# Fitting a minibinder to a 16S rRNA methylase

This site on a 16S rRNA methylase from the Patescibacteria group posed a mixed chemical problem. Its strands displayed nonpolar side chains, while neighbouring loops and helices carried charges. A binder had to cover the greasy surface without leaving polar groups deprived of both water and partners.

Target sequence: MTGIILDIGTGDGEFVYQLAKANPDRFIIGIDPNQKNLEKTSARLYKKTAKGGLKNALYVLASIEDLPEELNGLANQIFINFPWGSLLGGITEPNEKIWKNLRRVSRPGAIIDILLPAEQMPISEEWRQRLVKGGFRVERHEQIDADHLKSYPSEWAKRLAFGRDRHFLHLRIIV

Starting binder: MRVVLPQPGQAIPDLPGPAEDRTRAFFRELKELAENGTLEEIIAARDRLLEEFAELAERLRRAA

Modelled complex:
Amino acid sequence: MTGIILDIGTGDGEFVYQLAKANPDRFIIGIDPNQKNLEKTSARLYKKTAKGGLKNALYVLASIEDLPEELNGLANQIFINFPWGSLLGGITEPNEKIWKNLRRVSRPGAIIDILLPAEQMPISEEWRQRLVKGGFRVERHEQIDADHLKSYPSEWAKRLAFGRDRHFLHLRIIV
Amino acid sequence: MRVVLPQPGQAIPDLPGPAEDRTRAFFRELKELAENGTLEEIIAARDRLLEEFAELAERLRRAA
């Protein structure tokens, strides 16, 4: 077992469900403070396998600002897809507390993959340098379009691009 | 912190403090299993937690 995948700001939880289905050898935890948005997908997830249920995932009610200490050091991979509100602001400022929380719940060497519409954050050497000063490695900080996203090796990228803006910013950060 | 239950209508919306303590214990176990265990053990731990919460919700519903 090579650690846990976290989806922070999981919203309706559909990404977690699809990721768990595609990766039966991994365990995925979706994290969001909004219980109502998770009701339908959590009910589906917890059904018997013959009815579409999946055993390698679960959902947790929590916010990025107040992640439980029990998550410390748990994740070897984190996804943050199309963040909004305080999560988006925390990523783009960048906010020291938000990034410290991401590091705190990560194993050393964990990969944080963030995808957002390109217009929400211009590419910035200042942002990159502030993350490096905070102890992160920025492996990818680039604008991509839908055609380049299709060349990514995972169904994750293709699914996220469907029906969305044609230009994205992909951040890959190593803890 | 709360694990999202399978069906909100089955679960008591505000589970008592022992349920919160059980959830914390689950995540401590999960951390150990992620480091030293197998996926099968993690799934089993998840299933036990969900079964225990279903039993707790049923007990609380009967007491109401």
């Amino acid at each position: 077992m090579t650690g846990i995948i976290l989806d922070i700001g999981t919203g309706d939880g559909e990404f977690v469900y699809q990721l768990a289905k595609a990766n039966p050898d991994r365990f995925i935890i979706g994290i969001d403070p909004n219980q109502k948005n998770l009701e339908k997908t959590s009910a589906r997830l917890y059904k018997k396998t013959a009815k579409g249920g999946l055993k390698n995932a679960l959902y947790v009610l929590a916010s990025i600002e107040d992640l439980p200490e029990e998550l410390n050091g748990l994740a070897n991979q984190i996804f943050i897809n199309f963040p909004w509100g305080s999560l988006l602001g925390g990523i783009t400022e960048p906010n020291e507390k938000i990034w410290k929380n991401l590091r705190r719940v990560s194993r050393p060497g964990a990969i944080i993959d963030i995808l957002l519409p390109a217009e929400q954050m211009p590419i910035s050497e200042e942002w990159r340098q502030r993350l490096v000063k905070g102890g992160f490695r920025v492996e990818r900080h680039e604008q991509i379009d839908a055609d380049h996203l299709k060349s990514y090796p995972s169904e994750w990228a293709k699914r996220l691009a469907f029906g969305r803006d044609r230009h994205f910013l992909h951040l890959r950060i190593i803890v | 912190m709360r694990v999202v239950l399978p069906q909100p209508g089955q679960a008591i919306p505000d589970l008592p403090g022992p349920a919160e303590d059980r959830t914390r214990a689950f995540f401590r176990e999960l951390k150990e299993l992620a480091e030293n265990g197998t996926l099968e053990e993690i799934i089993a731990a998840r299933d036990r937690l969900l079964e225990e919460f279903a039993e707790l919700a049923e007990r609380l519903r009967r007491a109401a």

The 64-residue binder met the target through an N-terminal loop and two helices. Each mutant was made from, and compared with, the reference, meaning the best design up to that point. All structures and shifts in binding were computed predictions, untested by experiment.

## Val3Glu

The Val3Glu swap was predicted to be tolerated, but the reference stayed. Binder Val3 had rested against target Leu58, whereas glutamate found no lasting partner and the binder shifted. New contacts from its first helix to target Pro68 and Glu70 may have offset the loop's losses.

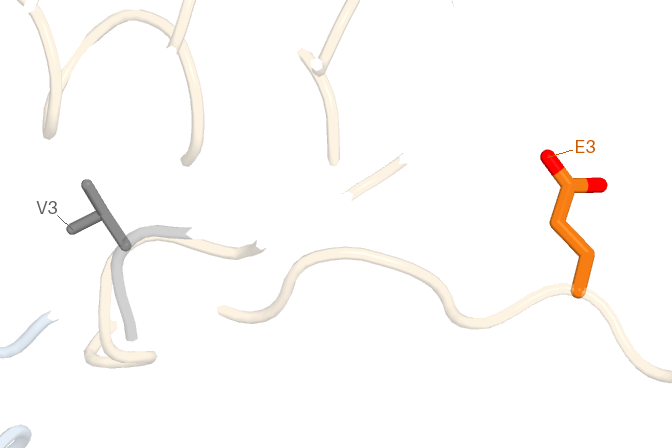
Val3Glu is shown with the old binder overlaid on the new pose, old side chain gray and new orange; target residues, blue elsewhere, are too distant to appear. Dashes in these pictures mark polar contacts in a single prediction; the discussion ignores those that don't recur across predictions.

## Leu5Val/Ile43Val

Leu5Val/Ile43Val was about level with the reference by the score and was not kept. Binder Leu5 had only grazed the target. In the second helix, the shorter Val43 retained target Lys55 but lost target Phe27 and Asn56, suggesting that these contacts were dispensable.

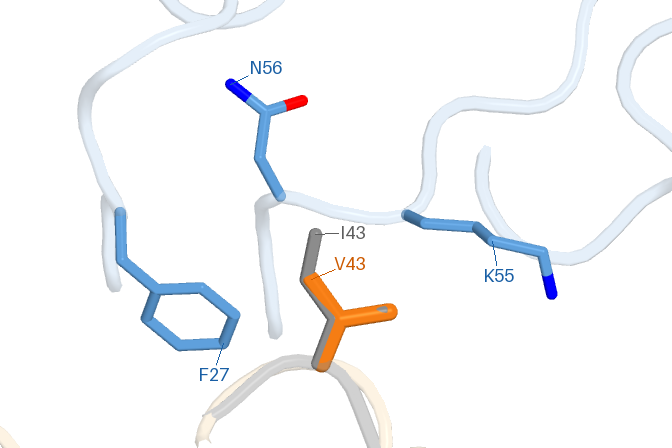
Ile43Val is shown with target Phe27, Lys55 and Asn56.

## Val3Met

Val3Met left expected affinity essentially unchanged and was not adopted. Methionine, also nonpolar, lay against target Leu58 as valine had, and its extra length found no new partner.

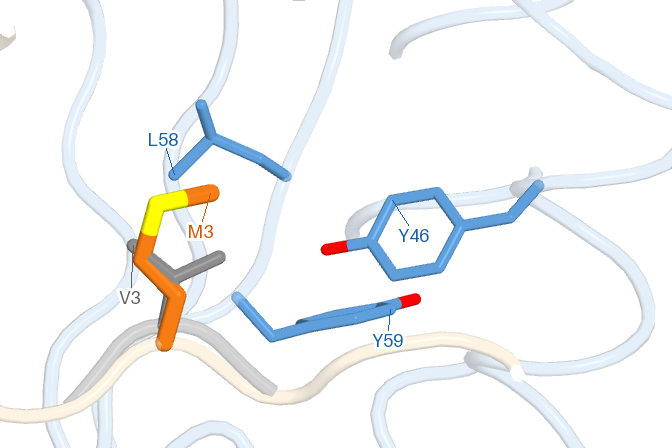
Val3Met is shown with target Tyr46, Leu58 and Tyr59.

## Arg2Gln/Phe26Ile/Glu35Lys

Arg2Gln/Phe26Ile/Glu35Lys was a far poorer predicted binder. Binder Gln2 kept the backbone hydrogen bond to target Leu61 but lost arginine's bond to target Gln35. In the binder's first helix, Ile26 gave up phenylalanine's contact with target Leu58, while position 35 still only brushed target Arg107. Either loss could have mattered.

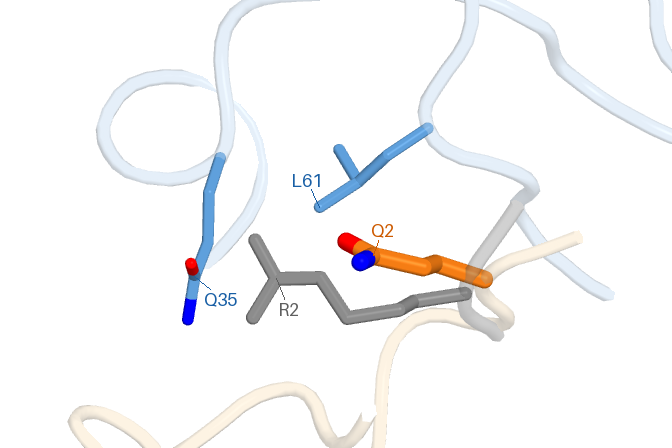
Arg2Gln is shown with target Gln35 and Leu61.

## Phe27Tyr/Arg46Glu

By the model, Phe27Tyr/Arg46Glu was much less likely to bind, and it could not be placed reliably. Binder Phe27 had covered target Val60, Glu70 and Leu71. Binder Arg46, in the second helix, had lain against target Phe27, Lys55 and Leu58 and hydrogen-bonded to the target backbone. Glutamate cannot donate such bonds, and tyrosine's hydroxyl is costly to bury, so both swaps were suspects.

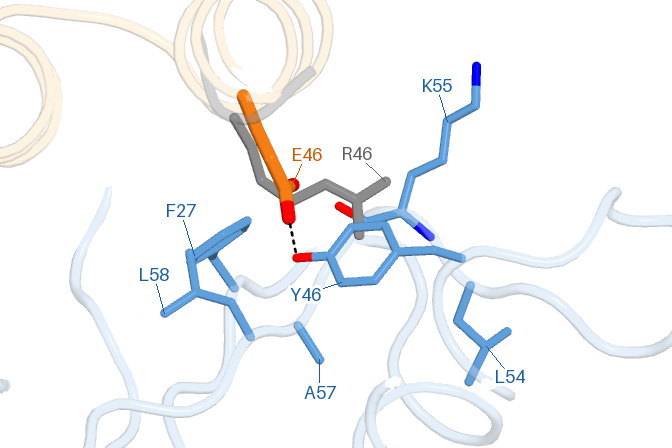
Arg46Glu is shown with target Phe27, Tyr46, Leu54, Lys55, Ala57 and Leu58.

## Phe27Leu/Leu39Ile

Phe27Leu/Leu39Ile was a better predicted binder and became the reference. Binder Leu27 kept target Glu70 and Leu71 but released Val60. In the second helix, Ile39 exchanged target Met1 for Thr2 while retaining target Asp25 and Phe27. Binder Phe26 and Leu30 now also reached target Phe27, so the helices may have seated better, though neither swap was tested alone.

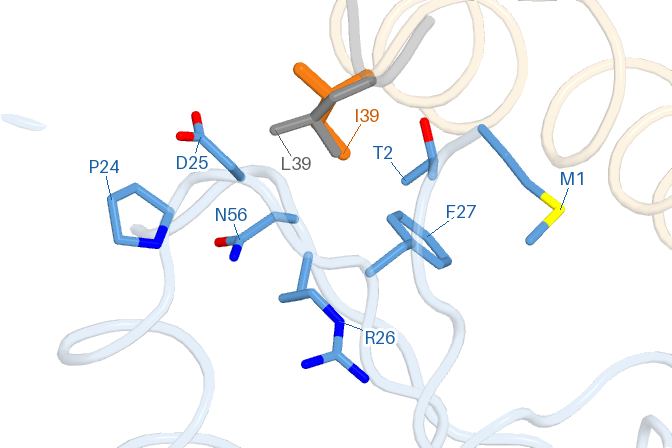
Leu39Ile is shown with target residues including Met1, Thr2, Asp25 and Phe27.

## Leu27Arg/Leu30Ile

Leu27Arg/Leu30Ile was predicted to be severely damaging, and no dependable complex emerged. Binder Leu27 had touched target Glu70 and Leu71, and binder Leu30 had covered target Ile4, Phe27 and Leu74. Despite the nearby glutamate, arginine may have put charge into a greasy region, or isoleucine's branching near the backbone may have fitted badly.

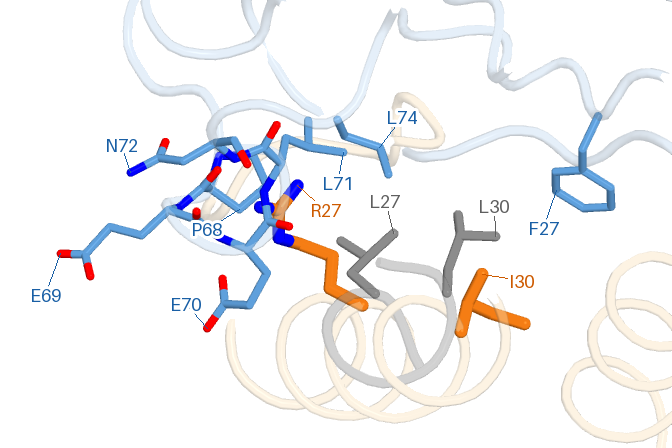
Leu27Arg/Leu30Ile is overlaid on the earlier pose, with target residues including Phe27, Glu70, Leu71 and Leu74.

## Pro13Leu

Pro13Leu was neutral by the score, and the reference stood. Neither side chain at this binder loop position held a stable target contact, so the added nonpolar surface apparently had nothing to cover.

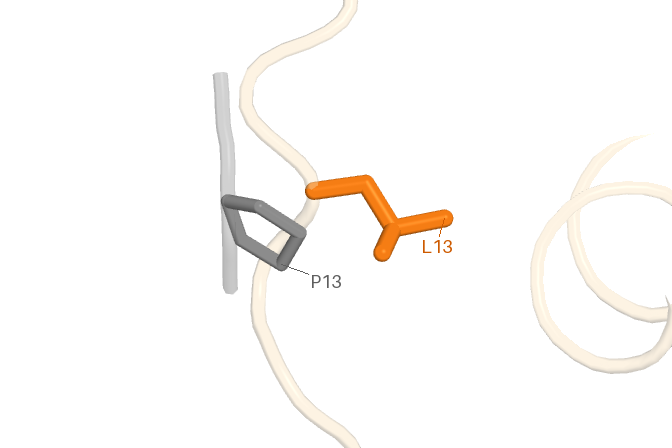
Pro13Leu is shown with no target residue near enough to draw.

## Gln7Pro

Gln7Pro was expected to enhance affinity and was carried forward. Glutamine had lacked a steady partner, whereas proline lay against target Tyr46. Proline rings pair well with aromatic faces and restrict backbone motion, and either property may have helped. The loop also rearranged: binder Arg2 left its backbone pairing with target Leu61 and hydrogen-bonded to the backbone of target Asp66.

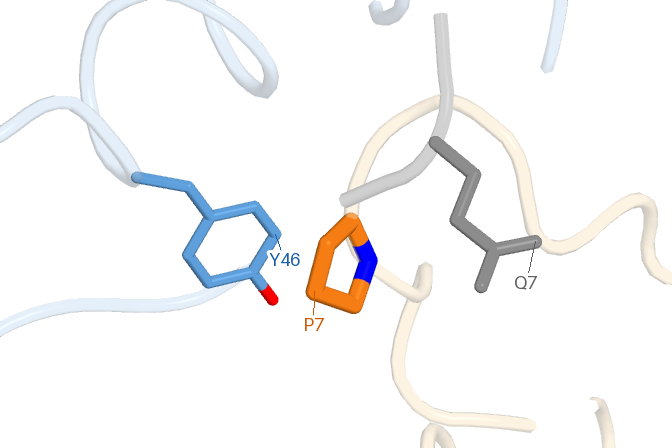
Gln7Pro is shown with target Tyr46, the old binder overlaid on the new pose.

## Arg28Ile/Ala34Tyr/Asp47Trp

Arg28Ile/Ala34Tyr/Asp47Trp was far inferior by the score. It removed the salt bridges from binder Arg28 to target Glu70 and from binder Asp47 to target Lys55, although tryptophan still touched that lysine. Binder Ala34 had sat against target Ile4, but Tyr34 hydrogen-bonded to target Tyr46 in a different docking arrangement. Lost charge pairing and added bulk were both plausible causes.

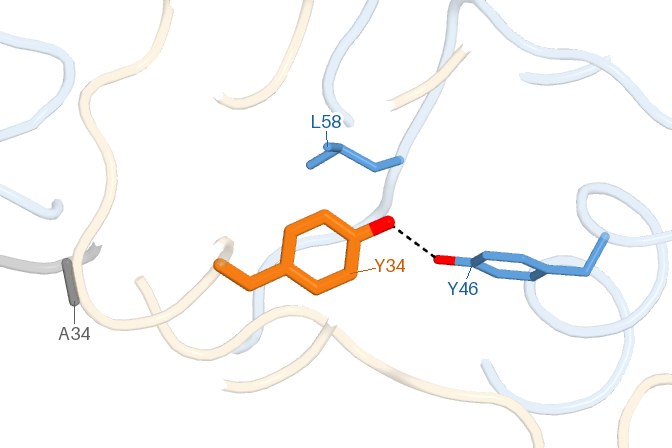
Ala34Tyr is shown with target Tyr46 and Leu58, the old binder overlaid on the new pose.

## Ala34Tyr/Ile43Tyr

Ala34Tyr/Ile43Tyr was expected to reduce affinity sharply. Binder Tyr34 reached beyond target Ile4 to Met1, Gly3, Phe27 and Leu74, and binder Tyr43 added a hydrogen bond to the backbone of target Pro24. However, binder Ile39 lost target Phe27. The large rings may have disturbed neighbouring packing, so new contacts need not mean a better fit.

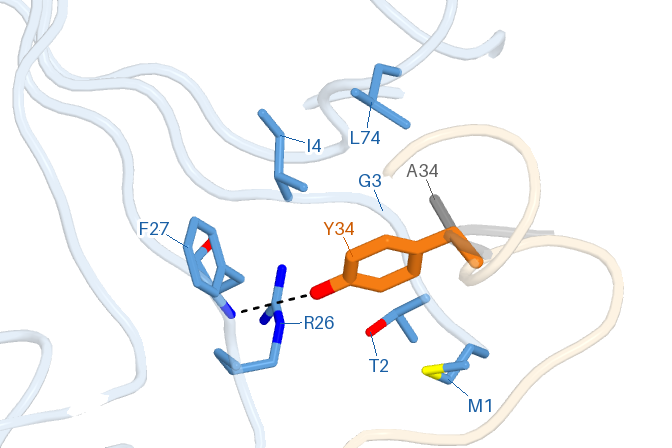
Ala34Tyr is shown with target residues including Met1, Ile4, Phe27 and Leu74.

## Arg2Ser/Leu15Trp

By the model, Arg2Ser/Leu15Trp was about as likely to bind as the reference, which was retained. Binder Ser2 kept target Pro68 but lost arginine's salt bridge and hydrogen bond to target Asp66. Loop position 15 stayed unengaged. A salt bridge gained between binder Arg24 and target Glu70 may have compensated.

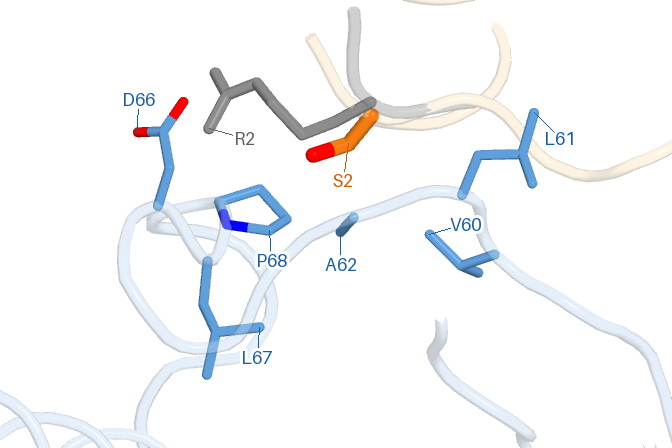
Arg2Ser is shown with target residues including Ala62, Asp66 and Pro68.

## Pro13Leu/Leu15Trp/Asn36Trp

Pro13Leu/Leu15Trp/Asn36Trp was predicted to be advantageous and became the reference. Direct contacts did not explain this: binder Leu13 merely grazed target Gln35, and neither tryptophan engaged the target steadily. Elsewhere, binder Arg24 gained a salt bridge to target Glu70, and binder Ile42 reached target Met1. The benefit may have been indirect and could not be assigned to one swap.

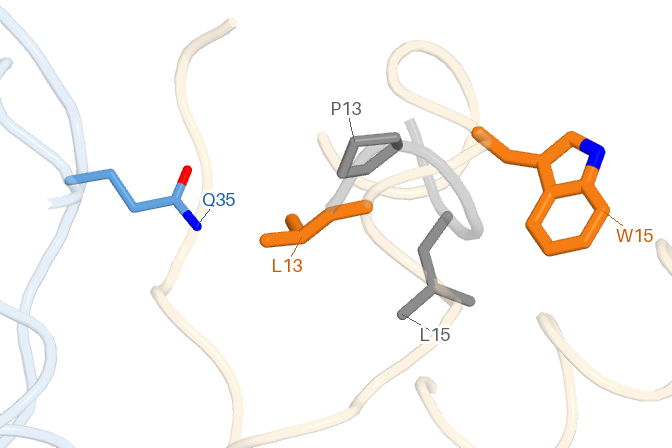
Pro13Leu and Leu15Trp are shown with target Gln35.

## Ile42Leu

Ile42Leu gave a much poorer predicted binder. Both isomers touched target Met1 and Phe27 from the second helix, so local contacts offered no explanation. The altered branching may have changed how the binder sat, since its distant Arg2 lost target Asp66 and Pro68.

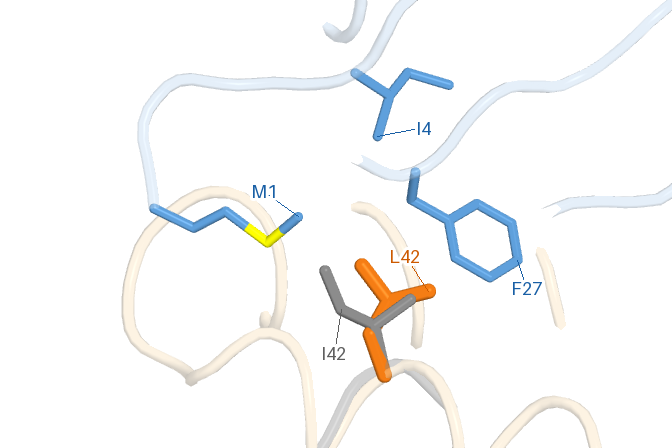
Ile42Leu is shown with target Met1, Ile4 and Phe27.

## Arg28Tyr/Ile39Ser

Arg28Tyr/Ile39Ser was far less likely to bind, by the model, and had no trustworthy placement. Tyrosine could not replace the charge that paired binder Arg28 with target Glu70. Small, polar serine was probably also a poor substitute for binder Ile39 against target Asp25, Arg26 and Phe27.

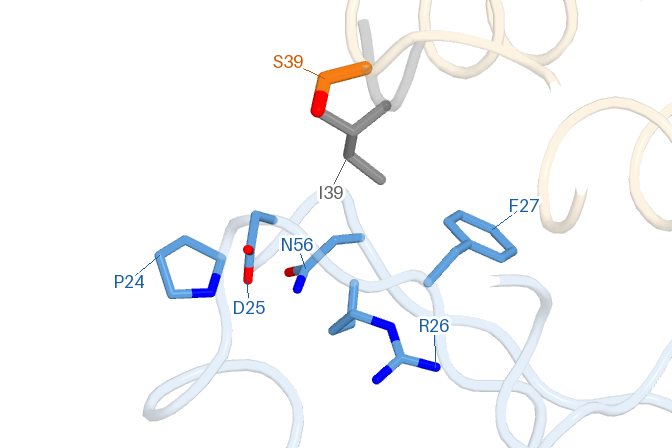
Ile39Ser is overlaid on the earlier pose, with target residues including Asp25, Arg26 and Phe27.

## Leu30Phe

Leu30Phe was predicted to be highly damaging. Binder Leu30 had fitted against target Ile4 and Leu74, whereas phenylalanine met target Phe27 and Ile29 instead. Binder Arg2 also lost target Asp66. Both side chains are hydrophobic, so the ring's size and shape were the likely problem.

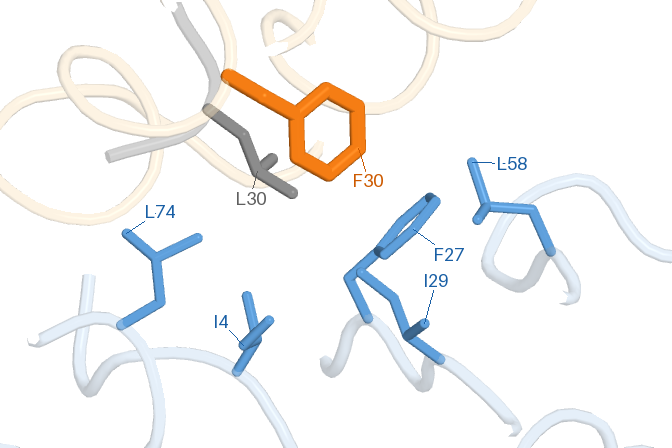
Leu30Phe is shown with target Ile4, Phe27, Ile29, Leu58 and Leu74.

## Leu5Met/Glu35Asp

Leu5Met/Glu35Asp was greatly inferior by the score. Binder Leu5, peripheral at the start, by now lay against target Gln35, Leu38 and Ser42, with its backbone bonded to target Tyr46 and Tyr59. Methionine only skimmed target Ser42 and Tyr46. Binder Asp35 preserved glutamate's salt bridge to target Arg107, which pointed toward the loop swap without proving it responsible.

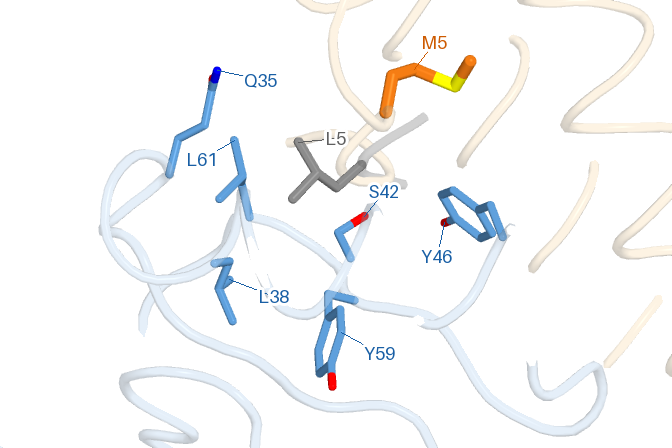
Leu5Met is shown with target Gln35, Leu38, Ser42, Tyr46, Tyr59 and Leu61.

## Gln7Pro/Pro13Leu/Leu15Trp/Phe27Leu/Asn36Trp/Leu39Ile

The best design combined these six swaps and was a far better predicted binder than the starting one.

Final binder: MRVVLPPPGQAILDWPGPAEDRTRAFLRELKELAEWGTIEEIIAARDRLLEEFAELAERLRRAA

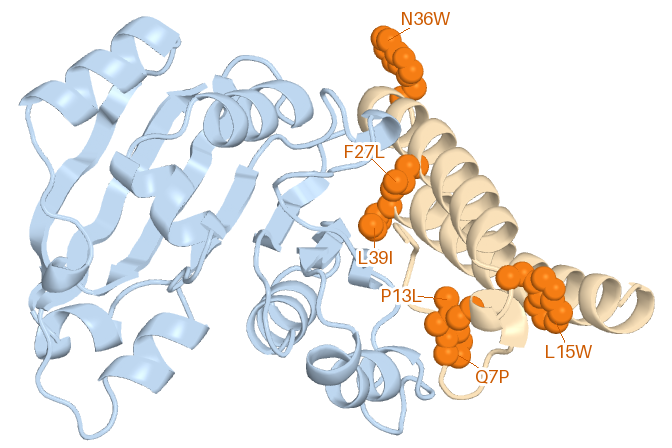
The final complex is shown with the target pale blue, the binder pale orange and the swapped side chains as orange spheres.

## What this target wanted from a binder

The predictions favored closely fitting aliphatic side chains on the binder's helices: Leu27 against target Leu71, Leu30 against target Ile4 and Leu74, and Ile39 and Ile42 around target Phe27. Binder Phe26 covered target Leu58, and small Ala34 sat against target Ile4. In the binder's loop, they favored Pro7 against target Tyr46 and, in the final arrangement, Leu5 paired through its backbone with target Tyr59.

Around this core, the favored design matched charges, with binder Arg24 and Arg28 facing target Glu70, binder Glu35 facing target Arg107, and binder Asp47 facing target Lys55. Binder Arg46 supplied both packing and a hydrogen bond to the target backbone.

The clearest swaps to avoid were Leu30Phe and Ile42Leu, each predicted to be very damaging alone. Tyrosine at binder position 34, arginine at 27, serine at 39 and loss of arginine at 28 or 46 were also disfavored, although each was tested only alongside other swaps.